# A minibinder for a Spirosoma REase AHJR-like domain

The surface covered by the binder centered on an exposed, largely hydrophobic β-strand of the target, a REase AHJR-like domain-containing protein from Spirosoma. Helices flanked this strand, and nearby loops carried lysine and arginine side chains. All structures and binding effects described here were computed, and none was measured.

Target sequence: MEIRQQYLQRYLHDIAIDQLVADYQTKGYLVAKEEKIGNHKADLVARKGDEVIVVEVKTGRMTPKKREQIVALGDYVRSHDNYKFMVVVALPPKRKKIDVPNIDHLLFDYLVHRASMPDELNRLSSNTRITGVEEATIDELTVSEENSIMAKGSGVVEVELQHGSGNDKTTITDAFPLTFDVVLKYNEHQELFLANAKSIEIDTASFYE

Starting design, 78 residues: NDDDDDDDEDMTKEDLEDLLSILLALGNFDLAIFDGDTKLFEGIVASYTVSDNVIEITFDLGDKLVTVRIYDDDFDDN

The predicted pose of the binder on its target:
């Protein structure tokens, strides 16, 4: 049940490395762990063509020794045009929140400007209206060199459900979990917008219970 | 480089600040942050600011900047 602190730091380090190995291999890199680069040793080195990515994973306190290691390796990488330096900070698993300004509003605007209501919501009532997106939490954010921000996460879509017609209309409110995998970009006016939704999934299972 | 695994204490806000300042002085680096086994974000860092329980990191997309915030109760400054 309880994990000694030194085992935790090693697990965090190794988990990050193992995930990065898989990620880089999927992207077509040849990956080596604990590879010697010049007179230094990097946690991970990924190679593809002429490109070399040197990765260091940091956990725990910043000691003078760790400082010297980072500076030395960074200076070495900087001296080579085809080298890139990536530093990974691996923190103990605790509740953290990434906040991109207005993410709730961006999701809401995207959903209401669609040509059609998502089928899962549309079948719940005679006239379903999306009234908001709340509690959006970003679980993963990647800023790419192609001026794109990829964001994955979850939130809650709020709706009004209308039944009946004319003077006998009944309106109730409800809320459903959503998950999203979207691409954000800046427009020509330096405003962030949701450029593409790889997925937005809404779970309406609770309505039928 | 094997030395990264012998620290018994969690990284503090001051430690992260120190690391970020070193990396900015080096220039042209990519930063990723993991929360346990989950990668929270990755990108090229342009600047940062630190307040109470929040670290703001600004990423450079060329002629555009993106700022994100990390809230972490363990980073509370008392």
């Amino acid at each position: 049940m309880e994990i000694r602190q030194q085992y935790l730091q090693r697990y965090l380090h190794d988990i990050a490395i193992d995930q990065l190995v898989a990620d880089y291999q999927t992207k077509g890199y040849l990956v080596a762990k604990e590879e010697k680069i010049g007179n230094h040793k990097a946690d991970l080195v990924a190679r593809k063509g002429d490109e070399v990515i040197v990765v260091e994973v940091k956990t725990g306190r910043m000691t003078p020794k760790k400082r010297e290691q980072i500076v030395a390796l960074g200076d070495y990488v900087r001296s080579h045009d085809n080298y890139k330096f990536m530093v990974v900070v691996a923190l103990p698993p605790k509740r953290k929140k990434i906040d991109v300004p207005n993410i709730d509003h961006l999701l809401f605007d995207y959903l209401v400007h669609r040509a059609s209501m998502p089928d899962e919501l549309n079948r719940l009532s005679s006239n379903t209206r999306i009234t908001g997106v709340e509690e959006a939490t970003i679980d993963e954010l990647t800023v790419s060199e192609e001026n794109s921000i990829m964001a994955k996460g979850s939130g809650v879509v709020e709706v009004e459900l209308q039944h009946g017609s004319g003077n006998d209309k009944t309106t109730i409110t409800d809320a459903f979990p959503l998950t999203f995998d979207v691409v954000l970009k800046y427009n020509e006016h330096q405003e962030l917008f949701l450029a593409n939704a790889k997925s937005i999934e809404i779970d309406t299972a609770s309505f039928y219970e | 480089n094997d030395d990264d695994d012998d620290d018994d204490e969690d990284m503090t806000k001051e430690d992260l600040e120190d690391l970020l300042s070193i990396l900015l002085a080096l220039g042209n680096f990519d930063l990723a942050i993991f929360d346990g086994d989950t990668k929270l974000f990755e990108g090229i860092v342009a600047s940062y600011t630190v307040s109470d329980n929040v670290i703001e990191i600004t990423f450079d997309l060329g002629d555009k900047l993106v700022t994100v915030r990390i809230y972490d109760d363990d980073f509370d400054d008392n």

The binder's first strand paired with the target from Phe85 to Leu91, while its first helix lay against target Met62, Arg67 and Val71. At each step, a script mutated the template, meaning the best design so far.

## Step 1: A32F and I70Q

Binder Ala32, in the first strand, hydrogen-bonded to the backbone of target Val87 and Val89 and packed on Val88. Ile70, in the fifth strand, only grazed target Lys97. The pair was predicted to weaken binding. Phe32 kept the backbone bonds and reached target Met86, while Gln70 remained peripheral. The ring may have crowded the paired strands, but the mutations were not separated.

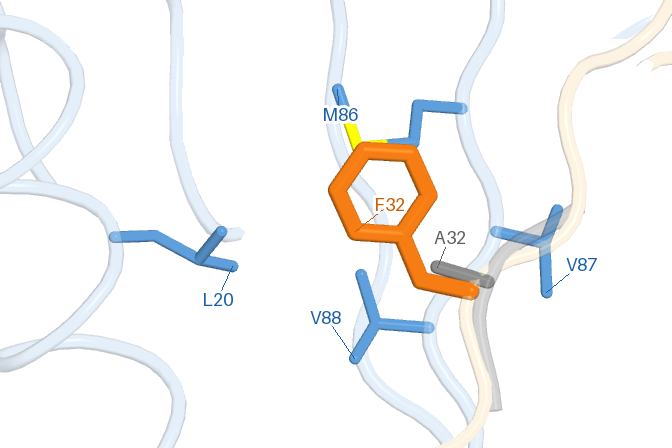
A32F beside target Leu20, Met86, Val87 and Val88, with the old side chain gray, the new one orange and target residues blue. These views use one predicted model apiece and draw its polar contacts as dashes; the description keeps to bonds found in a majority of the models.

## Step 2: D5E

Asp5, in the binder's acidic N-terminal loop, had no lasting contact with the target. With glutamate swapped in, modeled binding was much like the template's. Glu5 found no partner either, so lengthening a free side chain of the same charge probably mattered little.

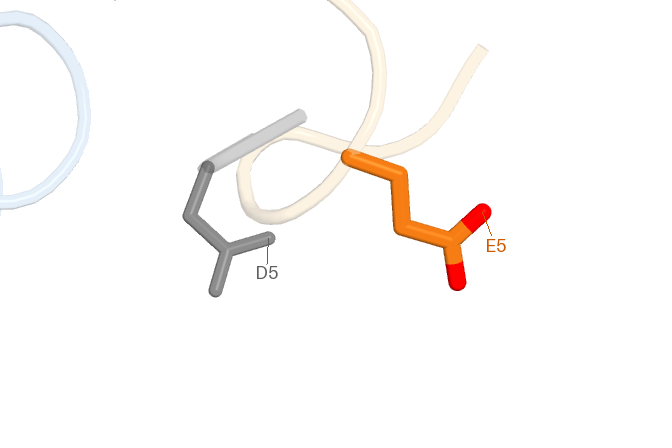
D5E, with the old binder laid onto the new pose and no target residue near enough to draw.

## Step 3: F34I

Binder Phe34 reached from the first strand to target Ala16, Gln19, Val88 and Ala90. The prediction placed F34I below the template. Ile34 preserved the backbone bonds to target Val89 and Leu91 but packed only on Val88. The shorter side chain apparently could not bridge the target's strand and helix as the ring had.

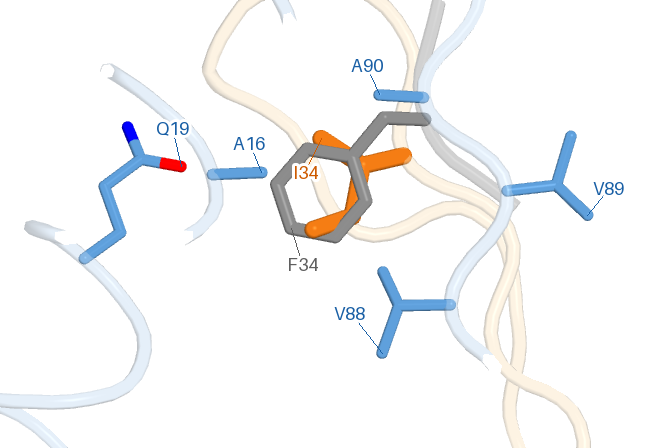
F34I with target Ala16, Gln19, Val88, Val89 and Ala90.

## Step 4: I33R

Ile33, also in the binder's first strand, lightly brushed target Val89 and Leu91. I33R rendered the binder less potent in the model. Arg33 packed on Leu91, but binder Leu16 lost contact with target Val89. A charge in these nonpolar surroundings may have disturbed the seating of the binder's helix.

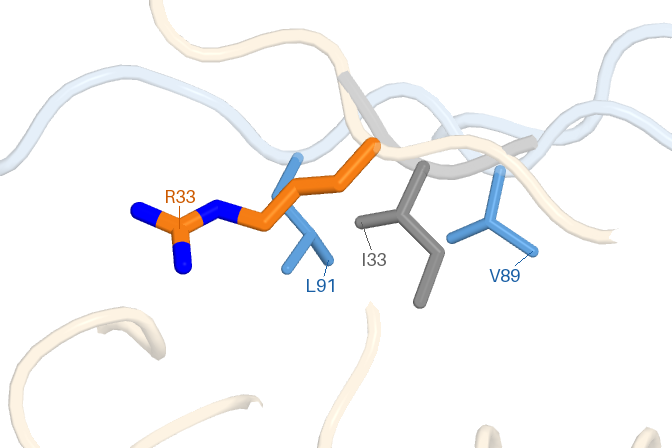
I33R beside target Val89 and Leu91.

## Step 5: A32E

This mutation changed binder Ala32 alone, where it rested on target Val88. The modeled complex suggested looser binding. Glu32 made the same contacts as alanine, so these did not explain the loss. Plausibly, a larger, charged side chain was costly to accommodate against valine.

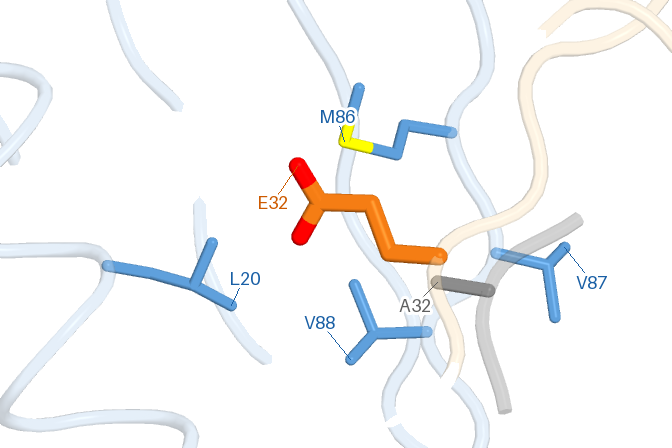
A32E among target Leu20, Met86, Val87 and Val88.

## Step 6: L19M and L61M

Binder Leu19, in the helix, packed on target Lys58 and Met62, and Leu61, in a loop, on target Val143, Ile149 and Tyr186. Predicted binding was essentially unchanged. Met19 additionally reached target Ile70 and Val87, while Met61 traded Tyr186 for Asn147 and Ser148. Flexible hydrophobic side chains seemed to substitute adequately, without net benefit.

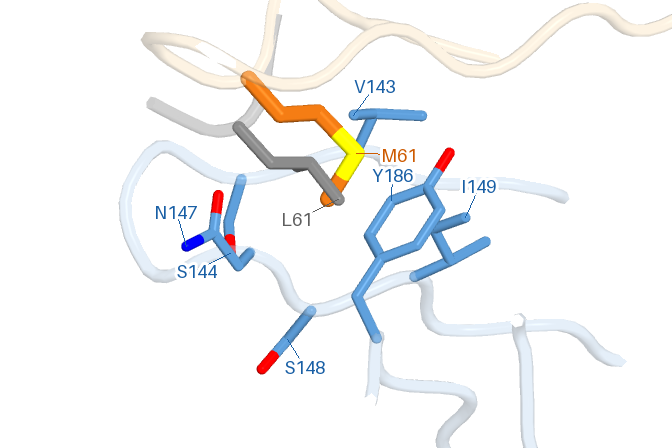
L61M with target Val143, Asn147, Ser148, Ile149 and Tyr186.

## Step 7: M11H and R69L

Binder Met11, in the loop before the helix, lay among target Lys58, Thr59, Gly60, Val89 and Leu91. Arg69, in the fifth strand, formed a salt bridge and backbone bond with target Asp99. With both swaps, the design ended up a weaker predicted binder. It could not be placed reliably on the target, so its contacts were unknown. Losing either the methionine packing or the charge pair could have been responsible.

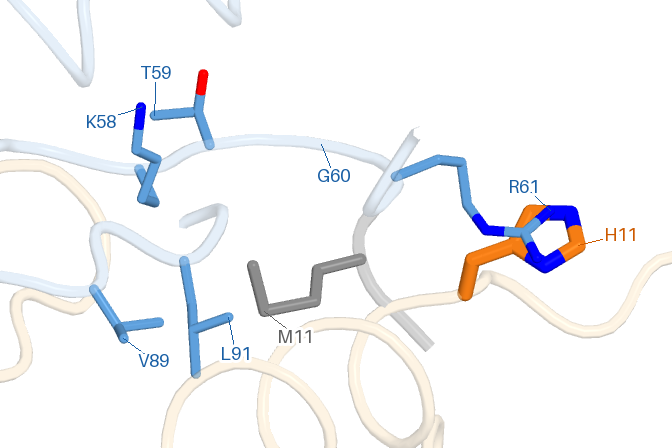
M11H, laid onto the earlier design's pose, near target Lys58, Thr59, Gly60, Val89 and Leu91.

## Step 8: D18E and L61F

Binder Asp18, in the helix, packed and formed a salt bridge with target Arg67, while Leu61 rested on target Val143, Ile149 and Tyr186. The computed result was about level with the template. Glu18 retained the salt bridge, and Phe61 made no steady contact. Together with step 6, this suggested that the packing at position 61 contributed little.

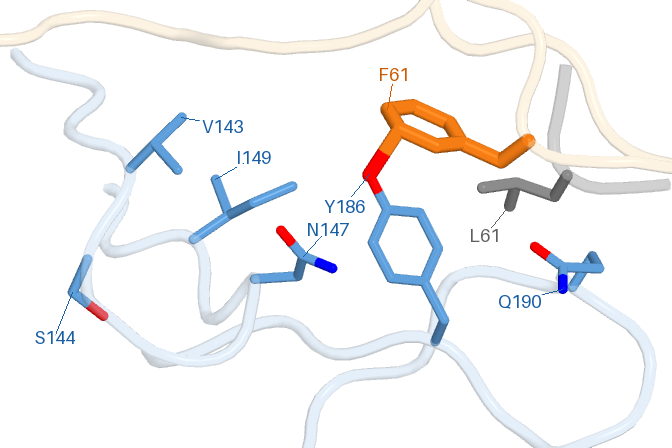
L61F near target Val143, Asn147, Ile149 and Tyr186.

## Step 9: D2T and A32H

Binder Asp2, near the N-terminus, scarcely met target Lys41, whereas Ala32 sat on target Val88. The mutations lowered predicted potency. Thr2 stayed marginal, and His32 added packing on target Met86, while binder Phe34 lost target Ala16. Although this pair did not isolate histidine, every enlargement of Ala32 had accompanied a loss, suggesting limited room there.

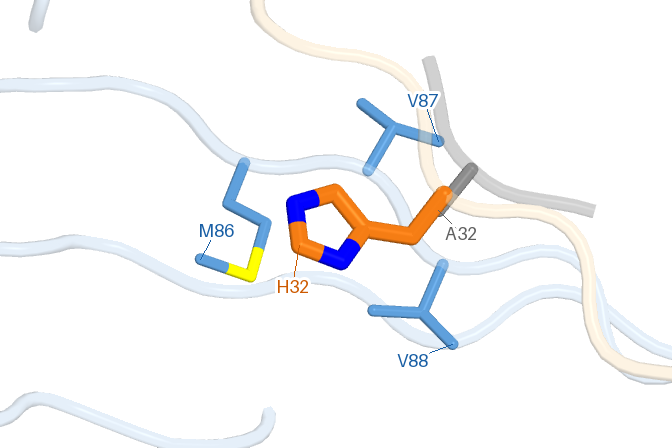
A32H beside target Met86, Val87 and Val88.

## Step 10: L31F and I33V

In the binder's first strand, Leu31 grazed target Val87 and Val89, and Ile33 grazed Val89 and Leu91. The model indicated no appreciable change in binding. Phe31 packed on both valines and Val33 on Leu91, but binder Leu16 and Leu19 lost contacts. This face apparently tolerated rearrangement while it stayed hydrophobic.

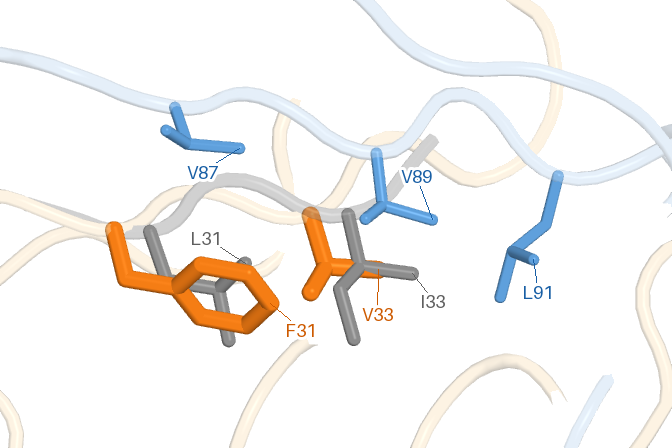
L31F and I33V against target Val87, Val89 and Leu91.

## Step 11: D8F

Asp8, in the binder's N-terminal loop, made glancing contact with target Gln5 and Gln6. Binding was predicted to remain about the same. Phe8 packed on both, and its backbone hydrogen-bonded to Gln5 and Gln9. These gains may have been offset by losses nearby, including the salt bridge from binder Asp7 to target Lys66.

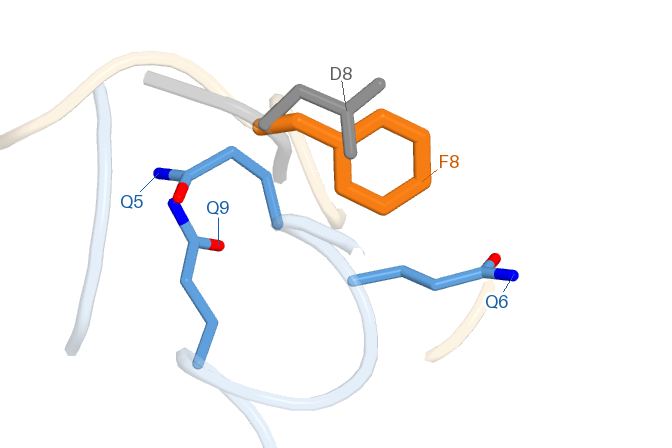
D8F with target Gln5, Gln6 and Gln9.

## Step 12: I33E

Binder Ile33 lay at the edge of target Val89 and Leu91. Swapping in glutamate left a far weaker predicted binder. No dependable bound arrangement emerged. Since arginine had also fared poorly and valine had been tolerated, the position probably needed a nonpolar residue, perhaps partly to support the binder's own fold.

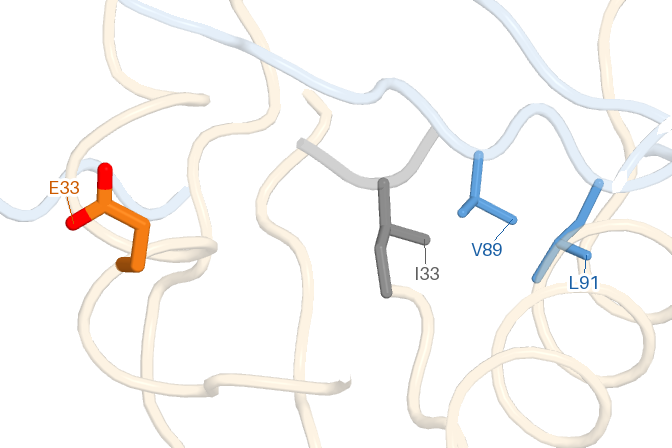
I33E, laid onto the earlier design's pose, beside target Val89 and Leu91.

## Step 13: D30T

Binder Asp30 opened the first strand, bonding to the backbone of target Phe85 and Val87 and packing on Met86. The prediction placed D30T above the template, and the mutation was carried forward. Thr30 made the same contacts, leaving the gain unexplained by them. Threonine favors β-structure and removes a charge beside methionine, either of which may have helped.

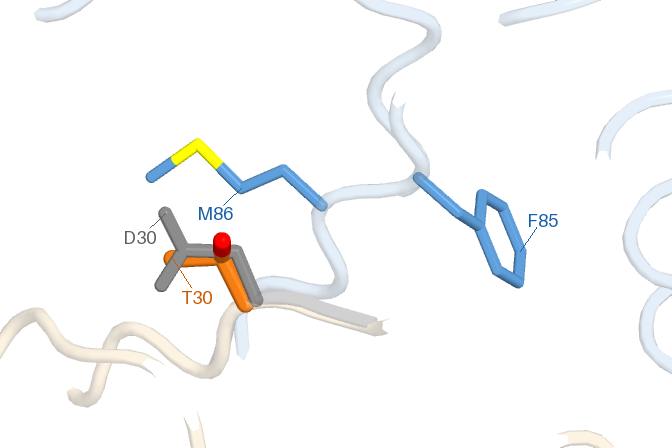
D30T beside target Phe85 and Met86.

## Step 14: D10L and D18E

On the Thr30 template, binder loop residue Asp10 hydrogen-bonded to target Gln5 and Gln9 and touched Pro92, while Asp18 paired with target Arg67. The mutations made the binder more potent in the model, and both were retained. Leu10 packed on target Gln5, Leu8 and Gln9, binder Met11 gained a backbone bond to target Thr59, and Glu18 kept the salt bridge. Hydrophobic contact with the target helix was a plausible cause, although neither mutation was tested alone.

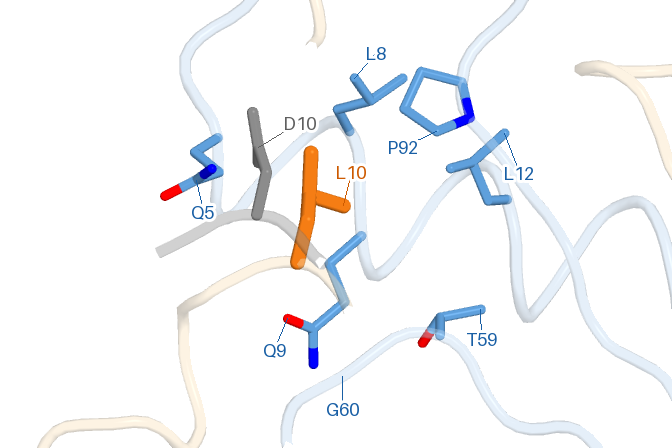
D10L among target Gln5, Leu8, Gln9, Leu12 and Pro92.

## Step 15: D7E and L40W

Binder loop residue Asp7 formed a salt bridge with target Lys66 and a backbone hydrogen bond to Gln9. Leu40, in the second strand, had no stable target contact in this template. The modeled complex suggested tighter binding, and both mutations entered the template. Glu7 only skimmed Gln9, whereas Trp40 packed on target Lys96. An indole lying against lysine could account for the gain, but its contribution was not isolated.

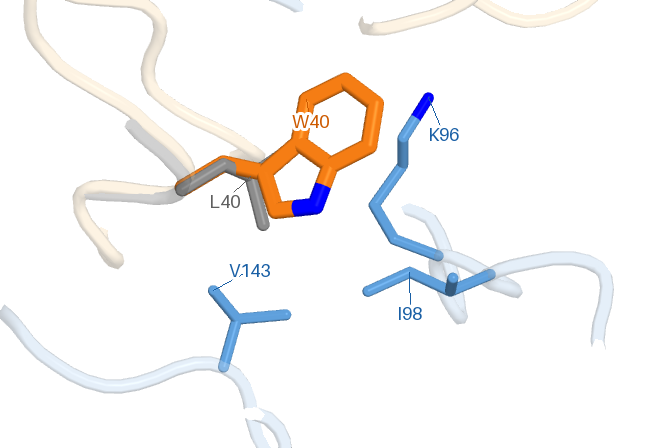
L40W near target Lys96, Ile98 and Val143, with the old binder laid onto the new pose.

## Step 16: D6E and D74Y

Binder Asp6, in the N-terminal loop, had no persistent partner, while Asp74, in the C-terminal loop, formed a salt bridge with target Lys96. Predicted binding weakened greatly, and the template was kept. Glu6 remained free, and Tyr74 packed on target Leu91 and Lys94 in place of the salt bridge. Losing that charge pair, or crowding the loop, was the likelier cause, though the mutations were tested only together.

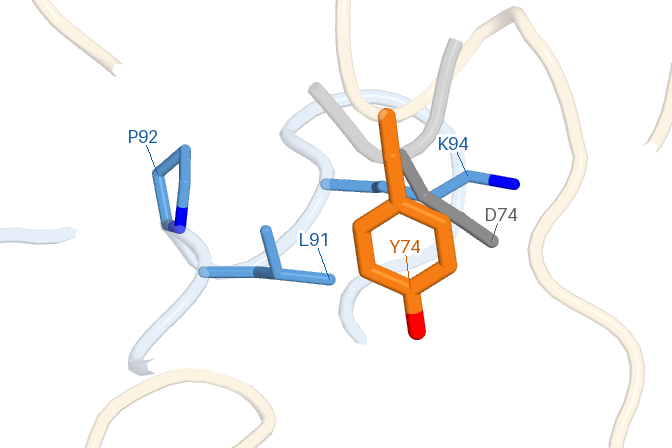
D74Y beside target Leu91, Pro92 and Lys94, with the old binder laid onto the new pose.

## The final design and the target's preferences

The best design came from step 15 and carried D7E, D10L, D18E, D30T and L40W. It was predicted to bind far better than the starting design, with a confidently modeled interface.

Final sequence: NDDDDDEDELMTKEDLEELLSILLALGNFTLAIFDGDTKWFEGIVASYTVSDNVIEITFDLGDKLVTVRIYDDDFDDN

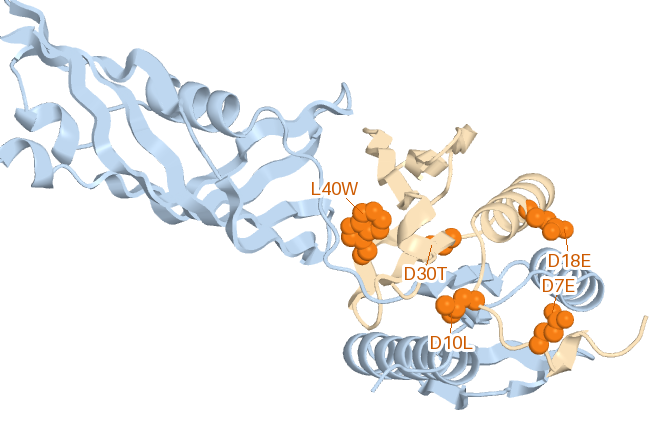
The final complex, with the target pale blue, the binder pale orange and side chains that differ from the start as orange spheres.

The predictions favored a binder strand paired with target Phe85 through Leu91, carrying threonine at position 30, a small alanine at 32, a nonpolar residue at 33 and an aromatic ring at 34. Hydrophobic binder residues at 11, 16, 19, 23 and 26 covered the adjoining surface, and acidic residues at 9, 15, 18 and 74 met target Arg61, Arg67 and Lys96. Leucine at 10 and tryptophan at 40 appeared in favored designs, each alongside another mutation.

The models disfavored enlarging binder Ala32, charging position 33 and shortening Phe34. With less certainty, they also argued for preserving binder Met11 and Asp74. Added contacts alone did not reliably improve predicted binding.